# A minibinder interface on N-acetylglutamate synthase

The binder covers a stretch of β-sheet and its neighbouring loops on N-acetylglutamate synthase from Actinomycetota, a surface where valines and threonines lie among charged side chains. The target sequence may represent one domain of the enzyme.

Target: MDGRRFRAVQDTVGGEVGTETEFTYHEHDGEVWAEYGGGGVRRGFLVGTREGDRLDFRYSQLNTAGETSSGHCVTVVTTLPDGRIRLDETWEWESRPGSGTSAIEEPPHADRATRAE

Starting design, an 87-residue minibinder: SERAAALAEHFELARAIRSRVRELQRRGALSAALEAEFNRLSKMAFEIRKGPGPYGLYEKEYRQMKVLIREQKALLRRLDEAVRRAQ

The two are predicted to dock like this:
């Protein structure tokens, strides 16, 4: 998933990520990190590990109100039929109360050869 | 696998639930009881998913996930009814 970009499938409930938020993921030898921004997030960063189809990471972010928050996320990695990656996230804030779920996916590519090829 | 299928079902239910909760919030029609149940199931999901390390669902977490799925289905029915009443 190194260098791949994602966008939220829908706005979150209890979170700050929305459909305008873009993620750039990086991966090396089971290490995972990303930067993200947009929607309710001005600057976001995550770092953690990957084993198989499971990500386990901590994130920290600055929202559009100037507040910082942090949390813990466990993610399932799925390859869609057209080759795009989907990340199904289950998270809990560590800096404040609250838990939730969310999904982010790679956006469709205009020139991409999908399952027809 | 049946475990991968359970995770997929859980996430589909979670997406459907979020959609209804967001709609009710926009309309000011999310009851305190529905909000509490949504928050309870959200915490349950994380407690299951943070489980014993990188492998996801062991046998115990899988059984807990089946309970969570049943309760998500019940919540979704209540949310659908609430959305209809808010029309």
């Amino acid at each position: 998933m190194d260098g791949r970009r994602f966008r939220a499938v829908q706005d979150t409930v209890g979170g700050e990520v929305g459909t305008e938020t873009e993620f750039t993921y990086h991966e090396h030898d089971g290490e995972v990190w990303a930067e993200y921004g947009g929607g309710g997030v001005r600057r976001g960063f995550l770092v953690g590990t990957r084993e198989g189809d499971r990500l386990d990471f901590r994130y920290s972010q600055l929202n559009t109100a100037g507040e910082t928050s942090s949390g813990h996320c466990v993610t399932v990695v799925t390859t869609l039929p057209d080759g795009r990656i989907r990340l199904d996230e289950t998270w809990e804030w560590e800096s404040r109360p609250g838990s939730g779920t969310s999904a982010i996916e790679e956006p469709p590519h205009a020139d991409r050869a999908t399952r027809a090829e | 696998s049946e475990r991968a299928a359970a995770l997929a079902e859980h996430f589909e239910l979670a997406r459907a639930i979020r959609s209804r909760v967001r709609e009710l919030q926009r309309r000011g029609a999310l009851s305190a009881a529905l909000e509490a149940e949504f928050n309870r199931l959200s915490k349950m999901a994380f407690e299951i998913r943070k489980g014993p390390g990188p492998y996801g669902l062991y046998e115990k977490e899988y059984r807990q996930m089946k309970v969570l799925i049943r309760e998500q289905k019940a919540l979704l029915r209540r949310l659908d009814e609430a959305v209809r009443r808010a029309q």

All structures and binding effects described here are computed, not measured. Each mutant is built on and compared with the working design, the best sequence up to that point.

## Helix 1 and the binder loop

Phe11Tyr + Ser19Leu alters two positions in helix 1, where Phe11 rests against target Val76 and Asp88, and Ser19 grazes target Gln10. The mutant is a far poorer predicted binder and is set aside. It cannot be placed reliably on the target, so contacts offer no explanation, and either substitution could be responsible.

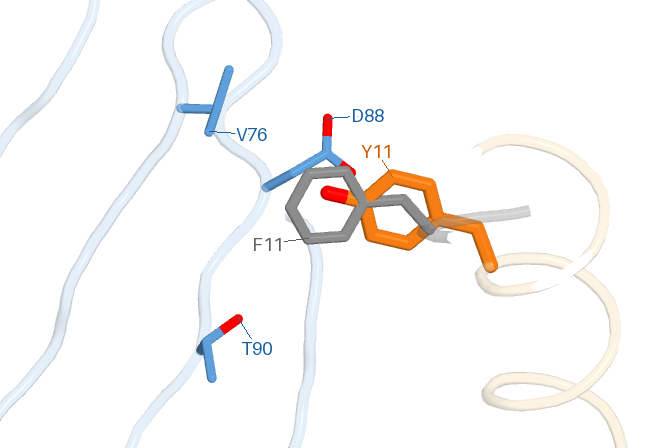
Phe11Tyr is shown near target Val76, Asp88 and Thr90, with the old side chain gray, the new one orange and target residues blue. Each close-up shows one of several predicted models, with close polar atoms joined by dashes; the text follows the consensus of the predictions, so the two can differ.

Phe11Pro + Arg22Ala replaces the same phenylalanine and a helix 1 arginine that lies against target Asp11 and Val13, forming a salt bridge with the aspartate. The pair is expected to hurt greatly and is dropped. No dependable bound arrangement emerges. Proline may distort the helix and alanine offers little packing surface, but their effects are not separated.

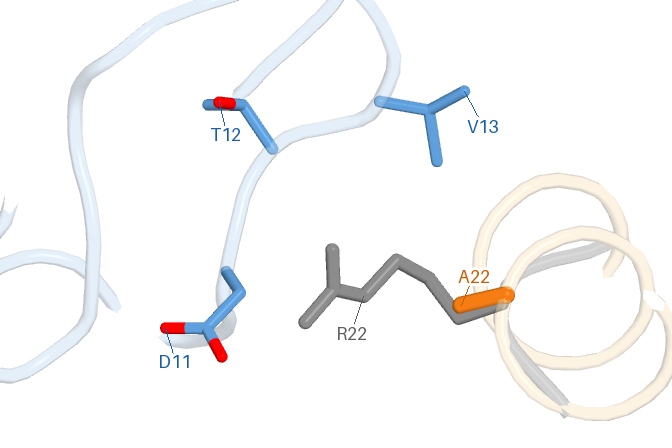
Arg22Ala is laid onto the earlier design's pose beside target Asp11, Thr12 and Val13.

Ser19Leu + Pro54His changes the serine near target Gln10 and a loop proline with no lasting target contact. This mutant underperforms badly in silico, and the starting design stands. Its placement is uncertain. Both mutants containing Leu19 fare poorly, which casts suspicion on that substitution without isolating it.

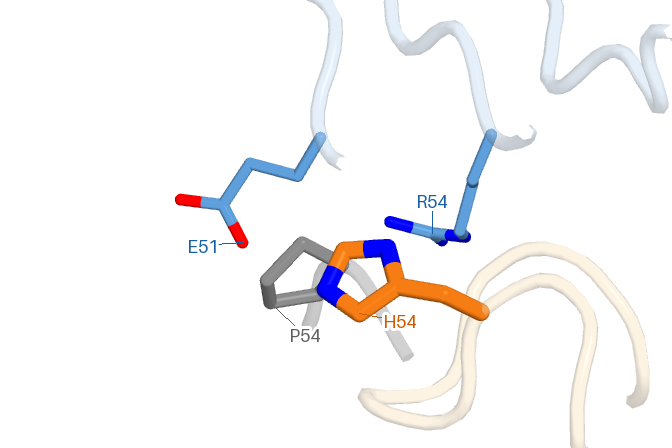
Pro54His is laid onto the earlier design's pose near target Glu51 and Arg54.

## The helices against the sheet and its bordering loop

Phe46Thr replaces a helix 2 ring that lies across target His72, Thr90, Trp91 and Glu92. The result is a much poorer predicted binder, and Phe46 stays. No reliable complex is available to inspect, but a short, β-branched threonine probably cannot cover the same patch and is also less suited to a helix.

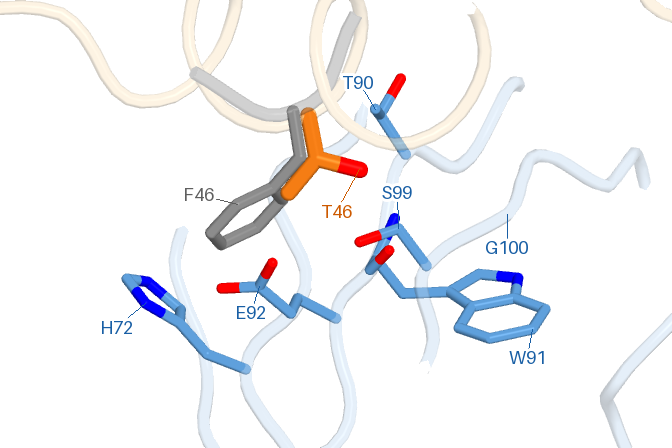
Phe46Thr is superposed on the earlier design's pose near target His72, Thr90, Trp91 and Glu92.

Phe46Lys exchanges that ring for a long, positively charged chain beside target Glu92. It is expected to hurt severely and is not kept. The binding geometry is again unresolved. The likely inference is that length and a complementary charge cannot stand in for a flat ring.

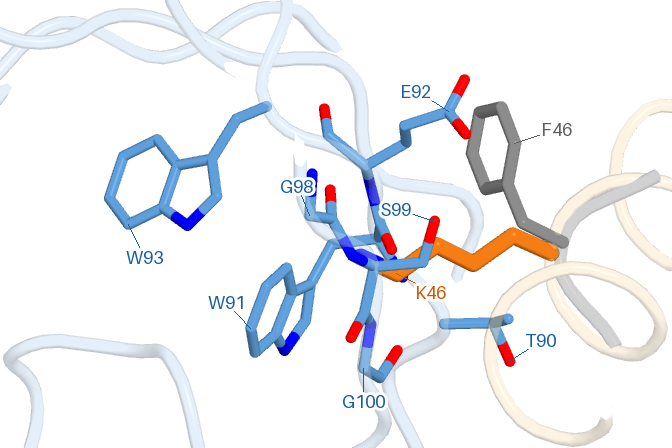
Phe46Lys is superposed on the earlier design's pose near target Thr90, Trp91, Glu92 and Ser99.

Leu7Gly + Phe11Leu changes a helix 1 leucine that only brushes target Val76, along with the ring that covers target Val76 and Asp88. In silico, the mutant underperforms by a wide margin, so it is discarded. Its contacts cannot be assigned with confidence, although glycine may loosen the helix. Every mutant lacking Phe11 fares badly, but each carries a second substitution.

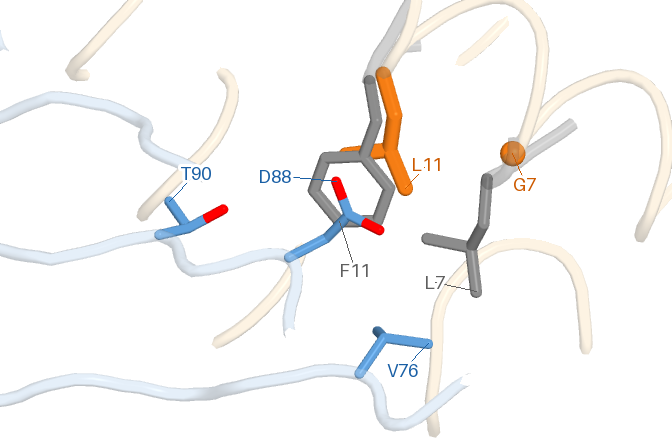
Leu7Gly + Phe11Leu is shown with target Val76, Asp88 and Thr90.

Arg22Leu removes the helix 1 arginine that pairs with target Asp11 and touches target Val13. This mutant is a far better predicted binder and becomes the working design. Leu22 still contacts both residues, while the salt bridge disappears, as does another between binder Arg15 and target Asp88. A compact hydrophobic side chain probably suits target Val13, which binder Val21 and Phe38 also touch. Loss of the arginine's charge alone is therefore unlikely to explain the Phe11Pro + Arg22Ala result.

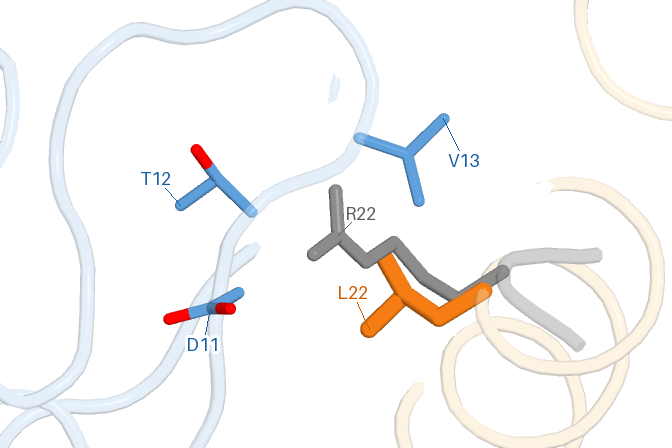
Arg22Leu is shown beside target Asp11, Thr12 and Val13.

## Helix 2 and the adjoining loop

Ser42Asn enlarges a helix 2 residue that sits against target Ser99. The substitution is expected to help and is carried forward. Asn42 keeps that contact and reaches target Gly100, suggesting that a somewhat longer polar side chain fills the space over the glycine.

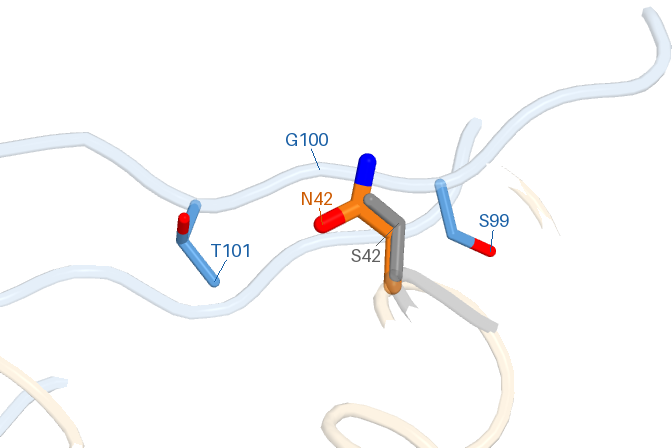
Ser42Asn is shown with target Ser99, Gly100 and Thr101.

Arg49Met alters a helix 2 residue that leans on target Val74 and Thr90. Its backbone hydrogen-bonds to target Arg54, and the two positive charges lie close together. Predicted binding is essentially unchanged, so the working design keeps Arg49. Methionine preserves the packing and backbone bond without the charge. Any relief of repulsion may be offset by hydrogen bonds lost from binder Arg18 to the target Thr101 backbone and from the binder Gly51 backbone to target Arg54.

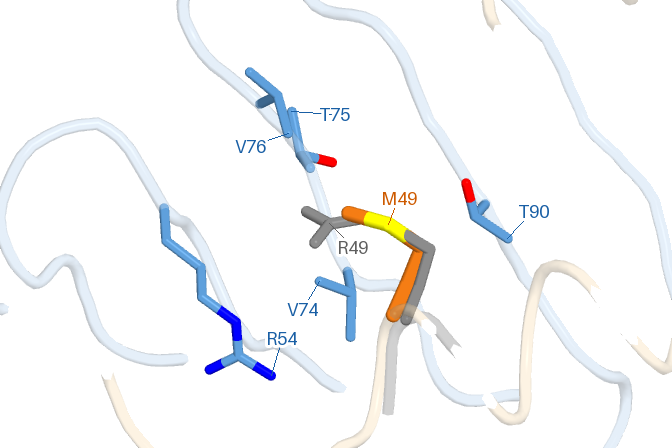
Arg49Met is shown with target Arg54, Val74, Val76 and Thr90.

Arg49Met + Pro52Ser combines that substitution with the replacement of a loop proline that makes no steady target contact. The pair outperforms the working design in silico, and both substitutions are adopted. Met49 packs as before, and Ser52 hydrogen-bonds to target Arg54 through both backbone and side chain. The backbone of binder Lys50 takes over from that of Gly51 in bonding to the same arginine. Binder Pro54 now rests on target Glu51 and makes a backbone-to-backbone hydrogen bond with target Asp53. Comparison with Arg49Met alone points to Pro52Ser, at least alongside Met49, perhaps because removing proline lets the loop settle against the target.

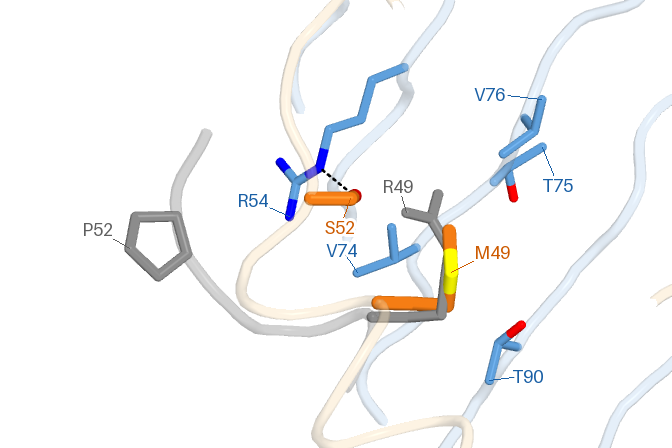
Arg49Met + Pro52Ser is shown with target Arg54, Val74, Val76 and Thr90.

## The far end of helix 1

Arg27Ala trims a side chain that has no persistent contact with the target. The mutant performs about equally in silico and is not retained. Alanine makes no steady contact either, consistent with a position outside the interface.

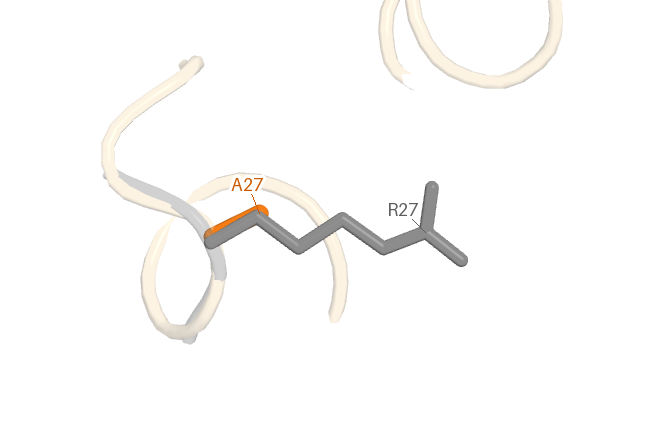
Arg27Ala is shown with no target residue close enough to be drawn.

Gln25Trp places a large ring where glutamine lightly touches target Val13. It is expected neither to help nor to hurt, and Gln25 remains. Tryptophan finds no stable partner on the target, so its extra surface apparently goes unused.

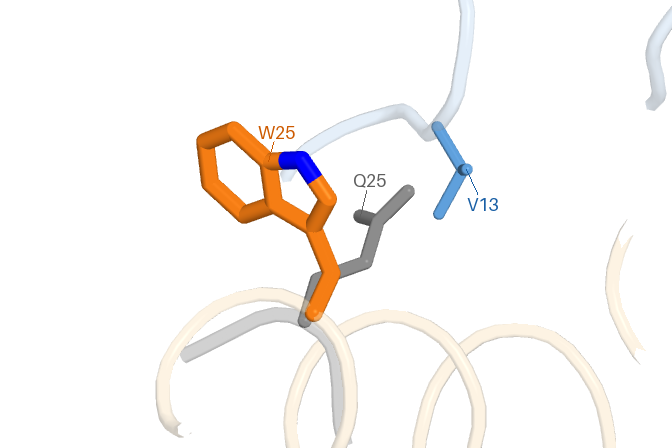
Gln25Trp is shown near target Val13.

## Contacts with polar target side chains

Lys43Arg changes the helix 2 residue that forms a salt bridge with target Glu92. The mutant is a comparable predicted binder, and Lys43 is kept. Arg43 loses the bridge and only skims target Ser99, which suggests that this ion pair contributes little.

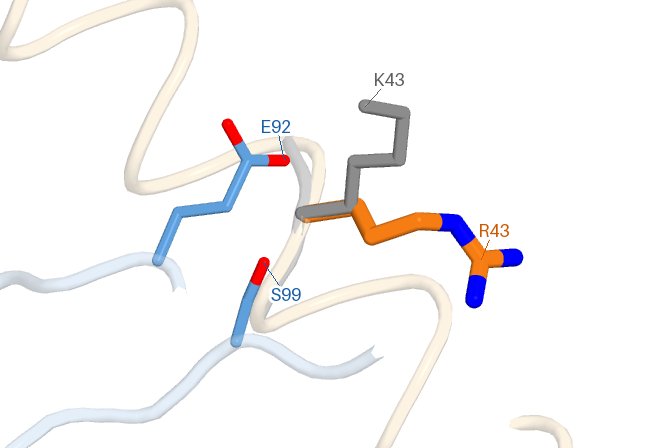
Lys43Arg is shown with target Glu92 and Ser99.

Phe46His alters the side chain spanning target His72, Thr90, Trp91 and Glu92. Computed binding stays about level, and the working design retains phenylalanine. Histidine lies against target Thr90, Trp91 and Glu92 and hydrogen-bonds to target His72 and Glu92. The contrast with threonine and lysine, although these are tested in the starting design, suggests that a flat aromatic ring matters here.

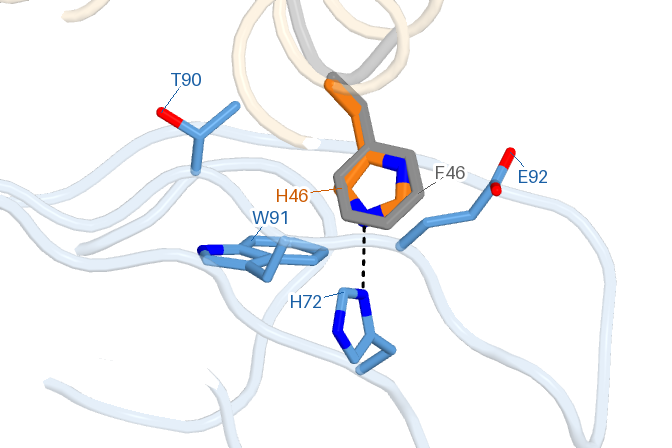
Phe46His is shown with target His72, Thr90, Trp91 and Glu92.

Ser52Met replaces the loop serine whose backbone and hydroxyl both bond to target Arg54. The two designs are evenly matched in silico, so serine stays. Met52 keeps the backbone bond and lies along target Arg54 and Val76, while binder Met49 loses its backbone bond to that arginine. New packing may offset the lost bonds, and the hydroxyl appears dispensable.

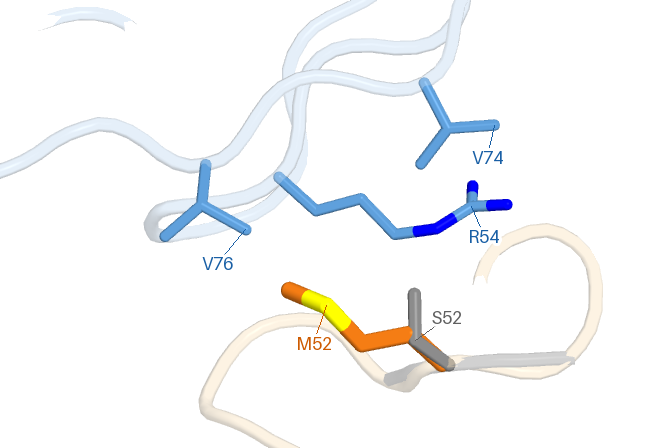
Ser52Met is shown with target Arg54, Val74 and Val76.

Ser19Asp adds a negative charge to helix 1, where the working design's serine now hydrogen-bonds to target Gln10. No appreciable effect on binding is predicted, and the substitution is not adopted. Aspartate also bonds to that glutamine, so either small polar residue seems adequate.

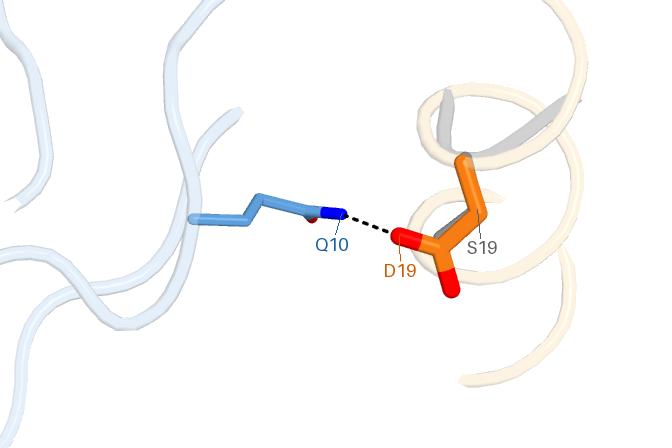
Ser19Asp is shown beside target Gln10.

## The whole interface

The best design overall carries Arg22Leu + Ser42Asn + Arg49Met + Pro52Ser. It is a far better predicted binder than the starting design, and its interface is modelled with confidence.

Final design: SERAAALAEHFELARAIRSRVLELQRRGALSAALEAEFNRLNKMAFEIMKGSGPYGLYEKEYRQMKVLIREQKALLRRLDEAVRRAQ

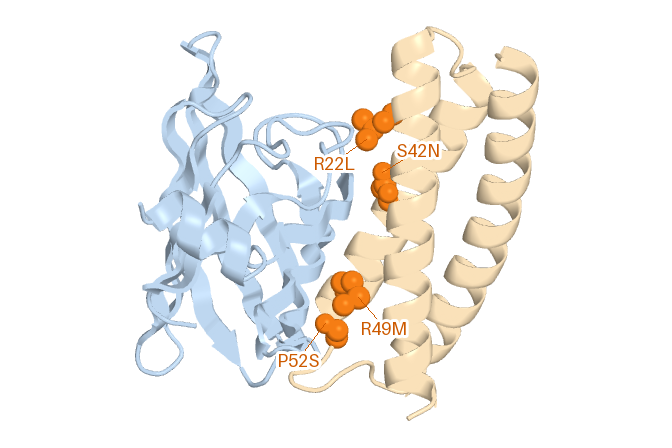
The final complex is shown with the target pale blue, the binder pale orange and side chains that differ from the start as orange spheres.

On helix 1, the predictions favor leucine at position 22, which joins binder Val21 and the helix 2 residue Phe38 around target Val13. They support keeping Phe11 over target Val76 and a small polar residue at position 19, although the evidence against replacing Phe11 or introducing Leu19 comes only from double mutants. Binder Arg18 hydrogen-bonds to target Gln10 and Thr101 but is never varied.

On helix 2 and the binder loop, they favor asparagine at 42 against target Ser99 and Gly100, and a phenylalanine or histidine ring at 46. Position 49 accepts methionine or arginine over target Val74 and Thr90. Alongside Met49, serine or methionine at 52 lets the backbone engage target Arg54.

The predictions argue against threonine or lysine at 46 and proline at 52, and less certainly against proline or glycine within helix 1. Overall, they favor close packing and backbone hydrogen bonds over preserving salt bridges to this target's acidic residues.